# Mutating a nanobody against a ribonuclease P protein

Target, the ribonuclease P protein component from Desulfonatronovibrio: MVRLTYGRHLRITKRPLFQECYSRGRRYLTASFIIFIRPNDLPNFRLGIAVPGKVGTAVKRNRIKRLVRECFRLNQYQVKIKSDIVVVCKRKPGLENLNQAMVNNEIMTLLDRVARLKPGLDQS

Starting nanobody (VHH): QVKLQESGGGLVQPGGSLRLSCASSVPFSPDQLFGWYRQAPGKQRELVAGIKSKSKTNYADSVKGRFTISRDDAKNTVFLQMNSLTTEDTAVYYCNALRIDDDDVEEYWGQGTQVTVSS

A model of the two together, with the target as the first chain:
């Protein structure tokens, strides 16, 4: 049985790594997120998630983080870019209605577009 | 409240150049991210160029080598130099300022300036 896992070593947790993505990464917009993508020299992508305090309560913020993590966990083998990826959730009306299908569509549509534009090439 | 005011748009022939300016109502902080976005009719707004510092810039592939983003902190202004323009560059261009910390995402947009490339 093959388990769909996403190891903790594939997560960006340190503030300097977030800041590197913000300052040097390419910036993309979706309906609910700002997504920064910075090529890395690793065999895999890494994921950072930022849901700032003013988005809502800890319960609301943790729910959004879980939706994003689950998107990447379930689709990890479809993410072809070798990059550090930081997903930032903005304050906006309607975030309480966000569900897994919407998050998957927003994120995977963008990542597929990015991969088509830059197949196999790193970006600086 | 941060206010951003774009200027420098207009009509230009293919092959021509324009320089867009984005003036900020407040001094720039070192952690401020700036960007130029564009939106053509019927298309999604797309990032054209971003800057944090002189050495920390990024560009859409469609504009690399033709467009240059810069910032002048003494003048509180971000610039976009656009060379070798084509009709595909016709769009409303928006200045964007972005600051991200653990508490909030502060995002500000200008009202946009029209760039039209037409023979």
């Amino acid at each position: 049985m093959v388990r769909l896992t996403y190891g903790r070593h594939l997560r960006i947790t340190k503030r300097p790594l977030f800041q590197e993505c913000y300052s040097r990464g390419r910036r993309y917009l979706t309906a609910s997120f700002i997504i920064f993508i910075r090529p890395n020299d690793l065999p895999n992508f890494r994921l950072g998630i930022a849901v700032p305090g003013k988005v809502g309560t800890a319960v609301k913020r943790n729910r959004i983080k879980r939706l994003v993590r689950e998107c990447f966990r379930l689709n990890q083998y479809q993410v072809k870019i070798k990059s550090d990826i930081v997903v930032v959730c903005k304050r906006k009306p309607g975030l309480e209605n966000l569900n897994q299908a919407m998050v998957n569509n927003e994120i995977m549509t963008l990542l597929d577009r990015v991969a088509r534009l830059k197949p196999g090439l790193d970006q600086s | 409240q941060v206010k951003l005011q774009e200027s420098g748009g207009g009509l230009v022939q293919p092959g021509g150049s324009l320089r867009l300016s984005c003036a900020s109502s407040v001094p720039f902080s070192p952690d401020q991210l700036f960007g130029w976005y564009r939106q053509a009719p019927g298309k999604q707004r797309e990032l054209v160029a971003g800057i944090k510092s002189k050495s920390k810039t990024n560009y859409a592939d469609s504009v690399k080598g033709r467009f240059t983003i810069s910032r002048d902190d003494a003048k509180n202004t971000v610039f976009l130099q656009m060379n070798s323009l084509t009709t595909e560059d016709t769009a409303v261009y928006y200045c964007n300022a972005l600051r991200i910390d653990d508490d909030d995402v502060e995002e500000y947009w200008g009202q946009g300036t029209q760039v039209t490339v037409s023979s």

The site spans target helices, strands and loops, mixing basic residues such as Arg26, Arg27 and Lys54 with a hydrophobic patch at Tyr22, Ile34, Phe36 and Val88. Structures and binding changes alike are computed, not measured.

Numbering is sequential along each chain, with no antibody scheme. Every mutation is in the binder, and each mutant is compared with the reference, the best design so far.

## 1. Positions 59 and 105

Tyr59 (CDR2) makes a backbone hydrogen bond to target Arg26, and Val105 (CDR3) rests on target Pro52. Would tryptophan in place of Tyr59, with alanine in place of Val105, help or hurt the interaction?

Prediction: Hurt. No reliable pose emerges, and neither mutation can be blamed individually.

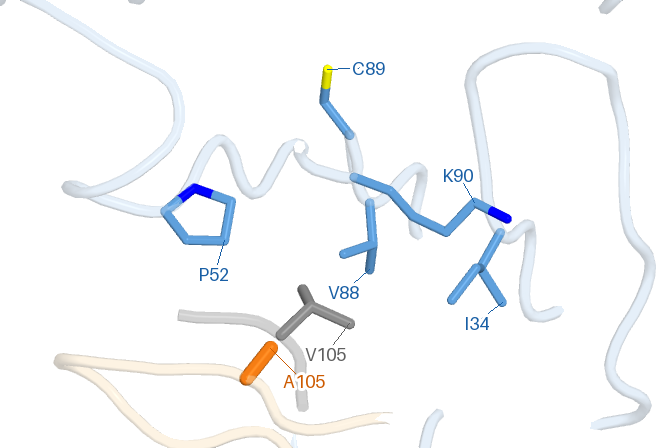
Alanine in place of Val105, overlaid on the reference pose near target Pro52 and Val88, with the old side chain gray, the new orange and target residues blue. Throughout, dashed lines are the polar contacts of just the one model drawn; a bond that most other predictions lack is treated as absent in the text.

## 2. Position 59

Does glutamine in place of Tyr59, the backbone partner of target Arg26, reduce affinity?

Prediction: No, it stays about the same. Gln59 only grazes Arg26, while binder Asp61 loses its salt bridge to target Lys118 and binder Leu98 its packing on target Arg27. The aromatic ring seems dispensable.

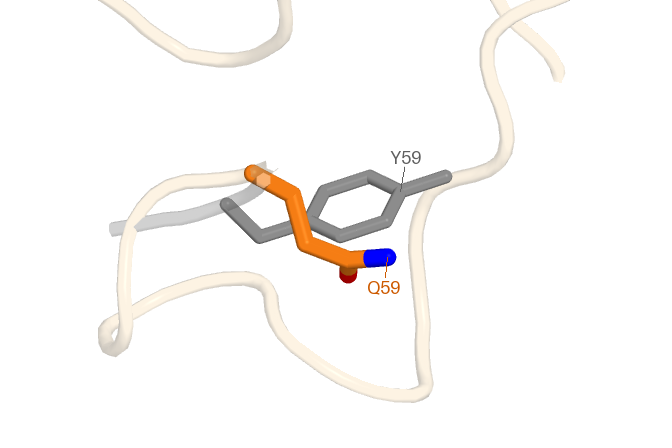
Glutamine in place of Tyr59, with no target residue close enough to draw.

## 3. Positions 34 and 102

Phe34 (CDR1) brushes target Arg27. Asp102 (CDR3) forms a salt bridge with target Arg15 and pairs backbones with target Gly53. Would serine in place of Phe34, with leucine in place of Asp102, tighten or loosen the grip?

Prediction: Loosen it. The placement becomes uncertain. Leucine cannot form the salt bridge, but the serine may also contribute.

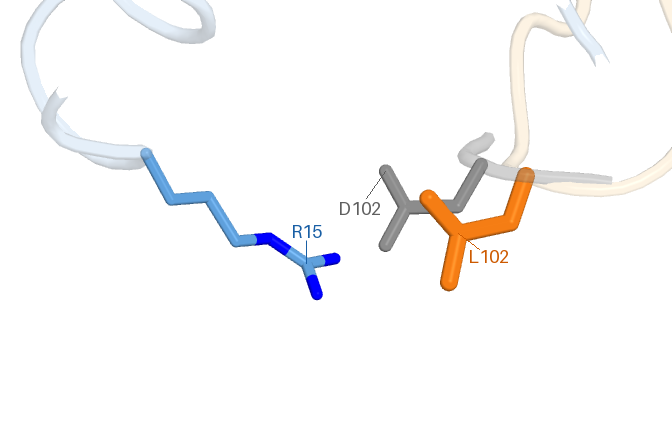
Leucine in place of Asp102, beside target Arg15.

## 4. Position 105

Val105 lies against target Pro52. Should one worry that tyrosine in place of Val105 might spoil binding?

Prediction: Yes, binding worsens, with no dependable pose. A large ring may not fit where compact valine sits.

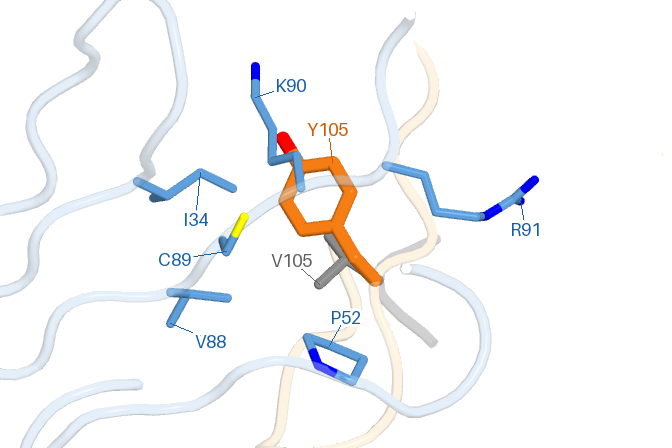
Tyrosine in place of Val105, overlaid on the reference pose near target Pro52, Lys90 and Arg91.

## 5. Position 98

Leu98 (CDR3) packs against target Arg27 and Ile34. Would glutamine in place of Leu98 help or hurt?

Prediction: Hurt. The binder finds no convincing position. A polar amide probably suits the target's hydrophobic patch poorly.

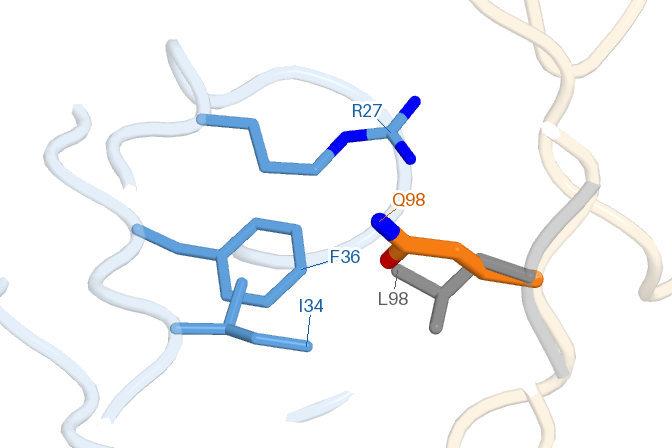
Glutamine in place of Leu98, overlaid on the reference pose near target Arg27, Ile34 and Phe36.

## 6. Position 34

Phe34 only skims target Arg27. Does leucine in place of Phe34 reduce affinity?

Prediction: No, it raises it, and this mutant becomes the reference. Leu34 has no consistent target contact, and binder Val105 leaves target Pro52, so the contacts do not explain the gain.

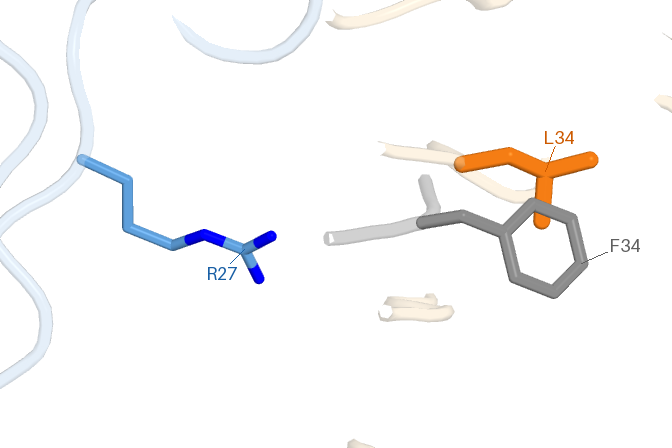
Leucine in place of Phe34, near target Arg27.

## 7. Position 107

Glu107 (CDR3) lightly touches target Leu29. Would glutamine in place of Glu107 tighten or loosen the grip?

Prediction: Loosen it greatly, leaving no trustworthy pose. Glutamine keeps the shape but drops the charge, suggesting that attraction to this basic surface matters more than the light contact implies.

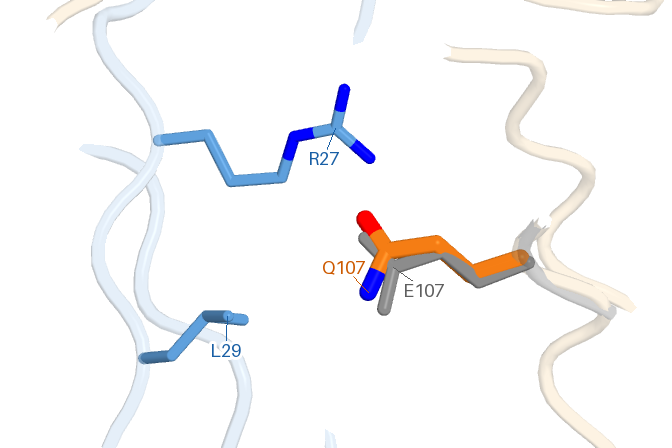
Glutamine in place of Glu107, overlaid on the reference pose near target Arg27 and Leu29.

## 8. Position 55

Ser55 (CDR2) makes a backbone hydrogen bond to target Arg24. Is tryptophan in place of Ser55 cause for concern?

Prediction: No, it seems to leave binding alone. Trp55 merely brushes Arg24, so its bulk probably points away from the interface.

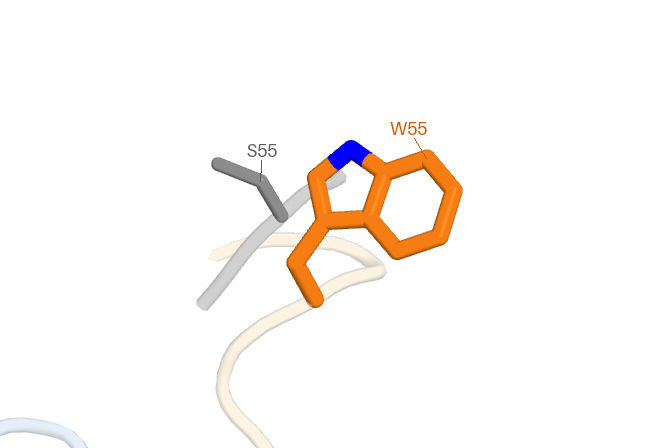
Tryptophan in place of Ser55, with no target residue within drawing range.

## 9. Position 103

Asp103 (CDR3) pairs backbones with target Lys54. Would glycine in place of Asp103 help or hurt?

Prediction: Hurt, badly. No credible pose remains. Glycine can still make backbone bonds, but it may leave the loop too flexible, and it removes a negative charge near the lysine.

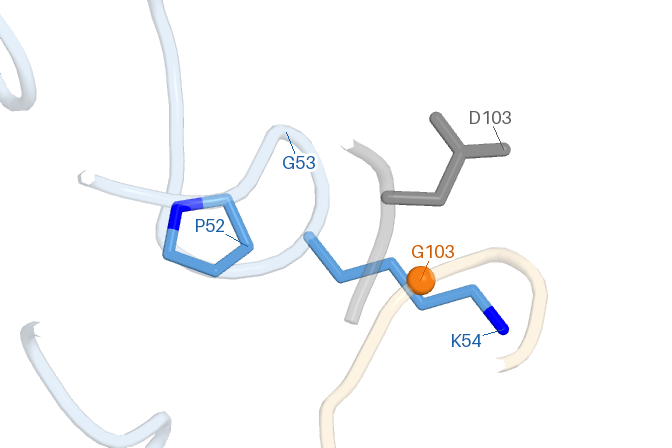
Glycine in place of Asp103, overlaid on the reference pose near target Pro52, Gly53 and Lys54.

## 10. Positions 57 and 58

In CDR2, Thr57 grazes target Arg24 and Asn58 packs against it. Does histidine in place of Thr57, with serine in place of Asn58, reduce affinity?

Prediction: No, it raises it, and both mutations enter the reference. His57 lightly touches target Ser23, Arg24 and Ser124, while Ser58 hydrogen-bonds to the backbone of target Gly25. That bond may help, although Asn58 makes it in the starting design too, and the two mutations' effects cannot be separated.

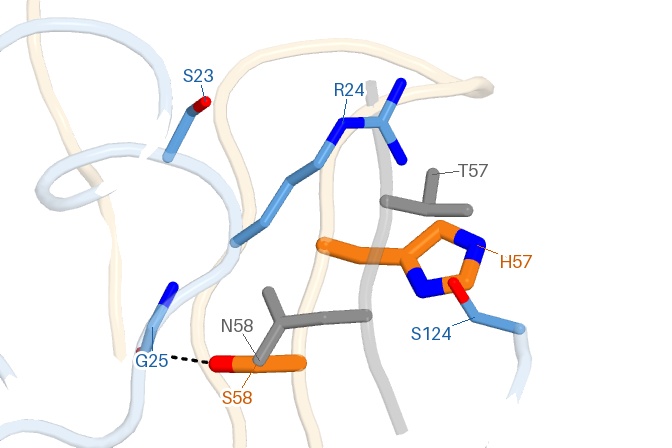
Histidine in place of Thr57 and serine in place of Asn58, near target Ser23, Arg24, Gly25 and Ser124.

## 11. Position 101

Asp101 (CDR3) makes only glancing contact with target Pro52. Would threonine in place of Asp101 tighten or loosen the grip?

Prediction: Tighten it, so Thr101 is carried forward. The contact is just as faint and explains little. Removing a charge beside binder Asp102, Asp103 and Asp104 may ease repulsion within the loop.

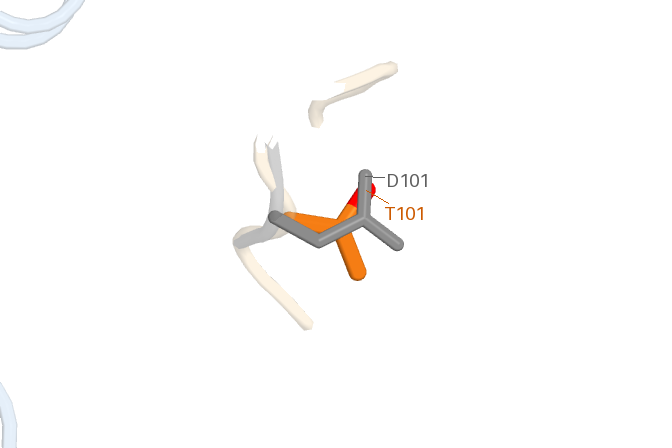
Threonine in place of Asp101, with no target residue near enough to show.

## 12. Position 34

Leu34 now makes a backbone hydrogen bond to target Arg27. Should one worry about glutamate in place of Leu34?

Prediction: Yes, binding worsens. The bond survives, but no salt bridge to Arg27 appears, and binder Ser55 loses its backbone bond to target Arg24. A nearby arginine apparently does not guarantee that an acid pays off.

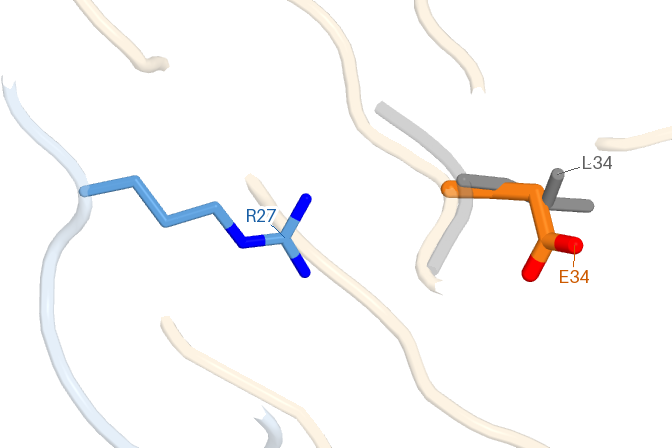
Glutamate in place of Leu34, near target Arg27.

## 13. Position 58

Ser58 hydrogen-bonds to the backbone of target Gly25. Would histidine in place of Ser58 help or hurt?

Prediction: Hurt. His58 keeps the bond and adds packing on target Arg26, so lost contacts are not the explanation. The ring may crowd a spot better suited to a small side chain.

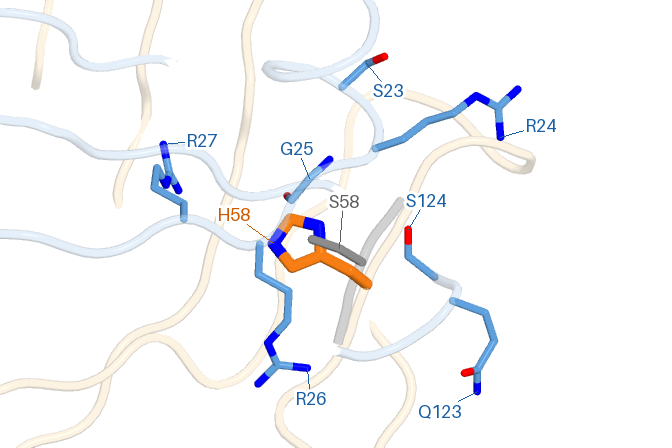
Histidine in place of Ser58, near target Arg24, Gly25 and Arg26.

## 14. Position 52

Lys52 (CDR2) leans on target Ser23. Does glycine in place of Lys52 reduce affinity?

Prediction: No, it raises it, and Gly52 joins the reference. Glycine hardly reaches Ser23, but binder Ser53 now hydrogen-bonds to that residue. Binder Ser55 loses its backbone bond to target Arg24, and binder Lys56 comes near that like charge. Shedding a long, positive side chain may let the loop settle against the basic target.

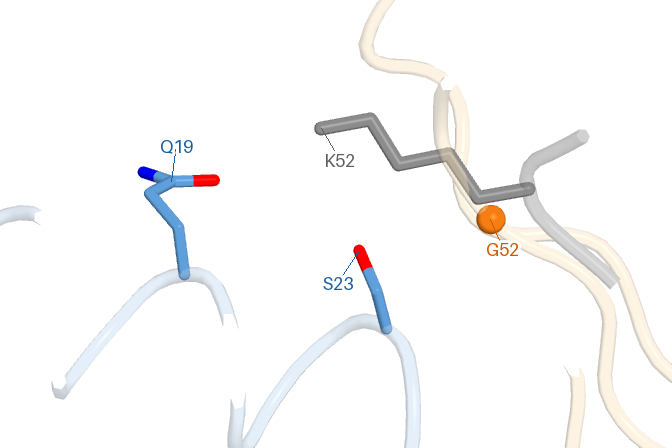
Glycine in place of Lys52, near target Gln19 and Ser23.

## 15. Position 34

Leu34 holds target Arg27 through a backbone bond. Would aspartate in place of Leu34 tighten or loosen the grip?

Prediction: Neither, likely, so leucine stays. The bond persists, and binder Ile51 and Ser53 gain backbone bonds to target Arg27 and Ser23, respectively. Binder Asp61 and Glu107 lose their salt bridges to target Arg26 and Lys90. The gains and losses may cancel.

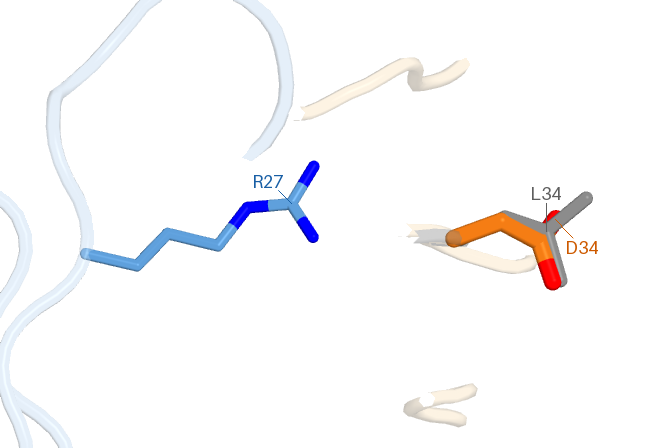
Aspartate in place of Leu34, near target Arg27.

## 16. Position 101

Thr101 just brushes target Pro52. Is isoleucine in place of Thr101 cause for concern?

Prediction: Yes, binding worsens sharply, and the pose is no longer reliable. Both residues are branched and uncharged, so isoleucine's extra bulk or missing hydroxyl may upset the loop.

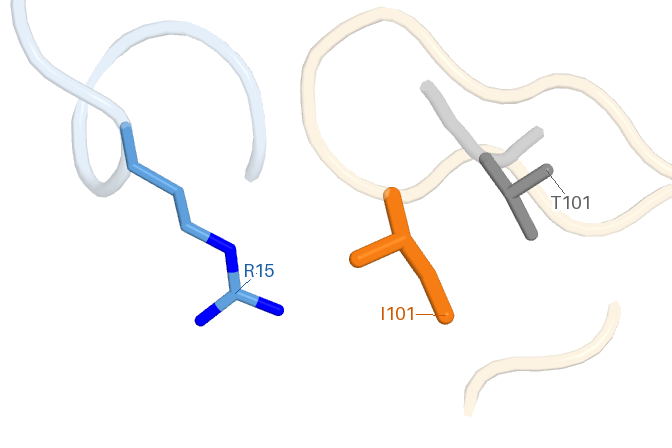
Isoleucine in place of Thr101, near target Arg15.

## 17. Position 34

Would asparagine in place of Leu34, whose backbone bonds to target Arg27, help or hurt?

Prediction: Hurt. Asn34 keeps the same bond, so the contacts offer no explanation. Polarity alone cannot account for it either, since aspartate matches leucine.

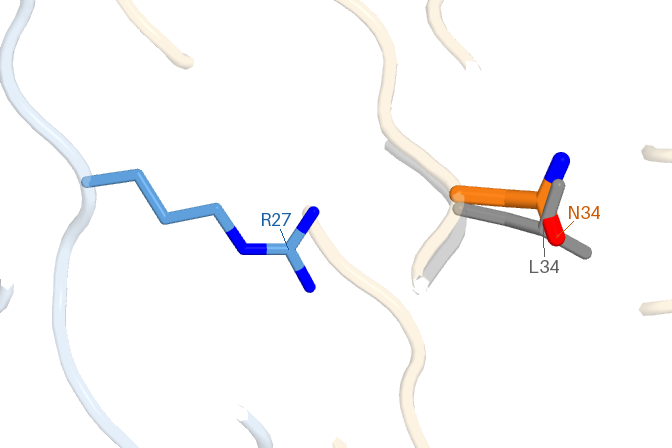
Asparagine in place of Leu34, near target Arg27.

## The best design

The final reference carries Leu34, Gly52, His57, Ser58 and Thr101. It is predicted to bind far better than the starting nanobody, with a confidently modelled interface.

Final sequence: QVKLQESGGGLVQPGGSLRLSCASSVPFSPDQLLGWYRQAPGKQRELVAGIGSKSKHSYADSVKGRFTISRDDAKNTVFLQMNSLTTEDTAVYYCNALRITDDDVEEYWGQGTQVTVSS

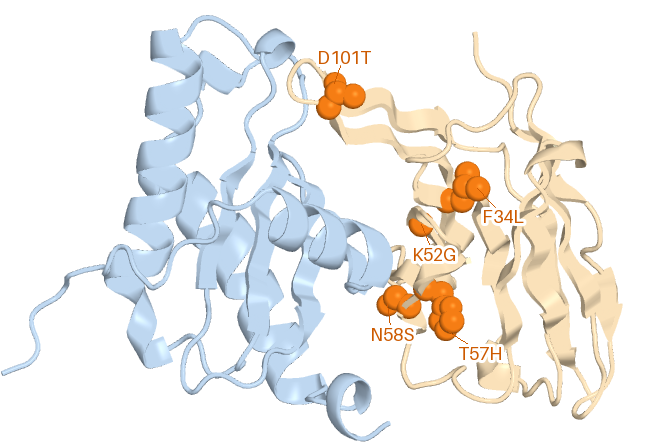
The whole final complex, with the target pale blue, the binder pale orange and side chains that differ from the start as orange spheres.

## What this target wants

The predictions favor a hydrophobic center flanked by acids. Binder Leu33, Leu98 and Ile100 cover target Tyr22, Ile34, Phe36 and Val88, while framework Tyr37 and Trp109 pack on target Leu29. Around them, binder Asp61, Asp102, Asp103, Asp104 and Glu107 pair with target Arg26, Arg15, Lys54, Arg91 and Lys90, respectively. The binder's backbone at 102 and 103 also bonds to that of target Gly53 and Lys54. Of these binder residues, only Leu98, Asp103 and Glu107 are tested singly, and each replacement lowers predicted binding.

In CDR2, the predictions favor glycine at 52 and a small hydrogen-bonding serine at 58, alongside His57. Binder positions 55 and 59 appear tolerant. Position 101 does best with small, polar, uncharged threonine, and position 34 with leucine or, about equally, aspartate.

The binder changes they disfavor are removing the charge at 103 or 107, a polar amide at 98, extra bulk at 58, 101 or 105, and glutamate or asparagine at 34.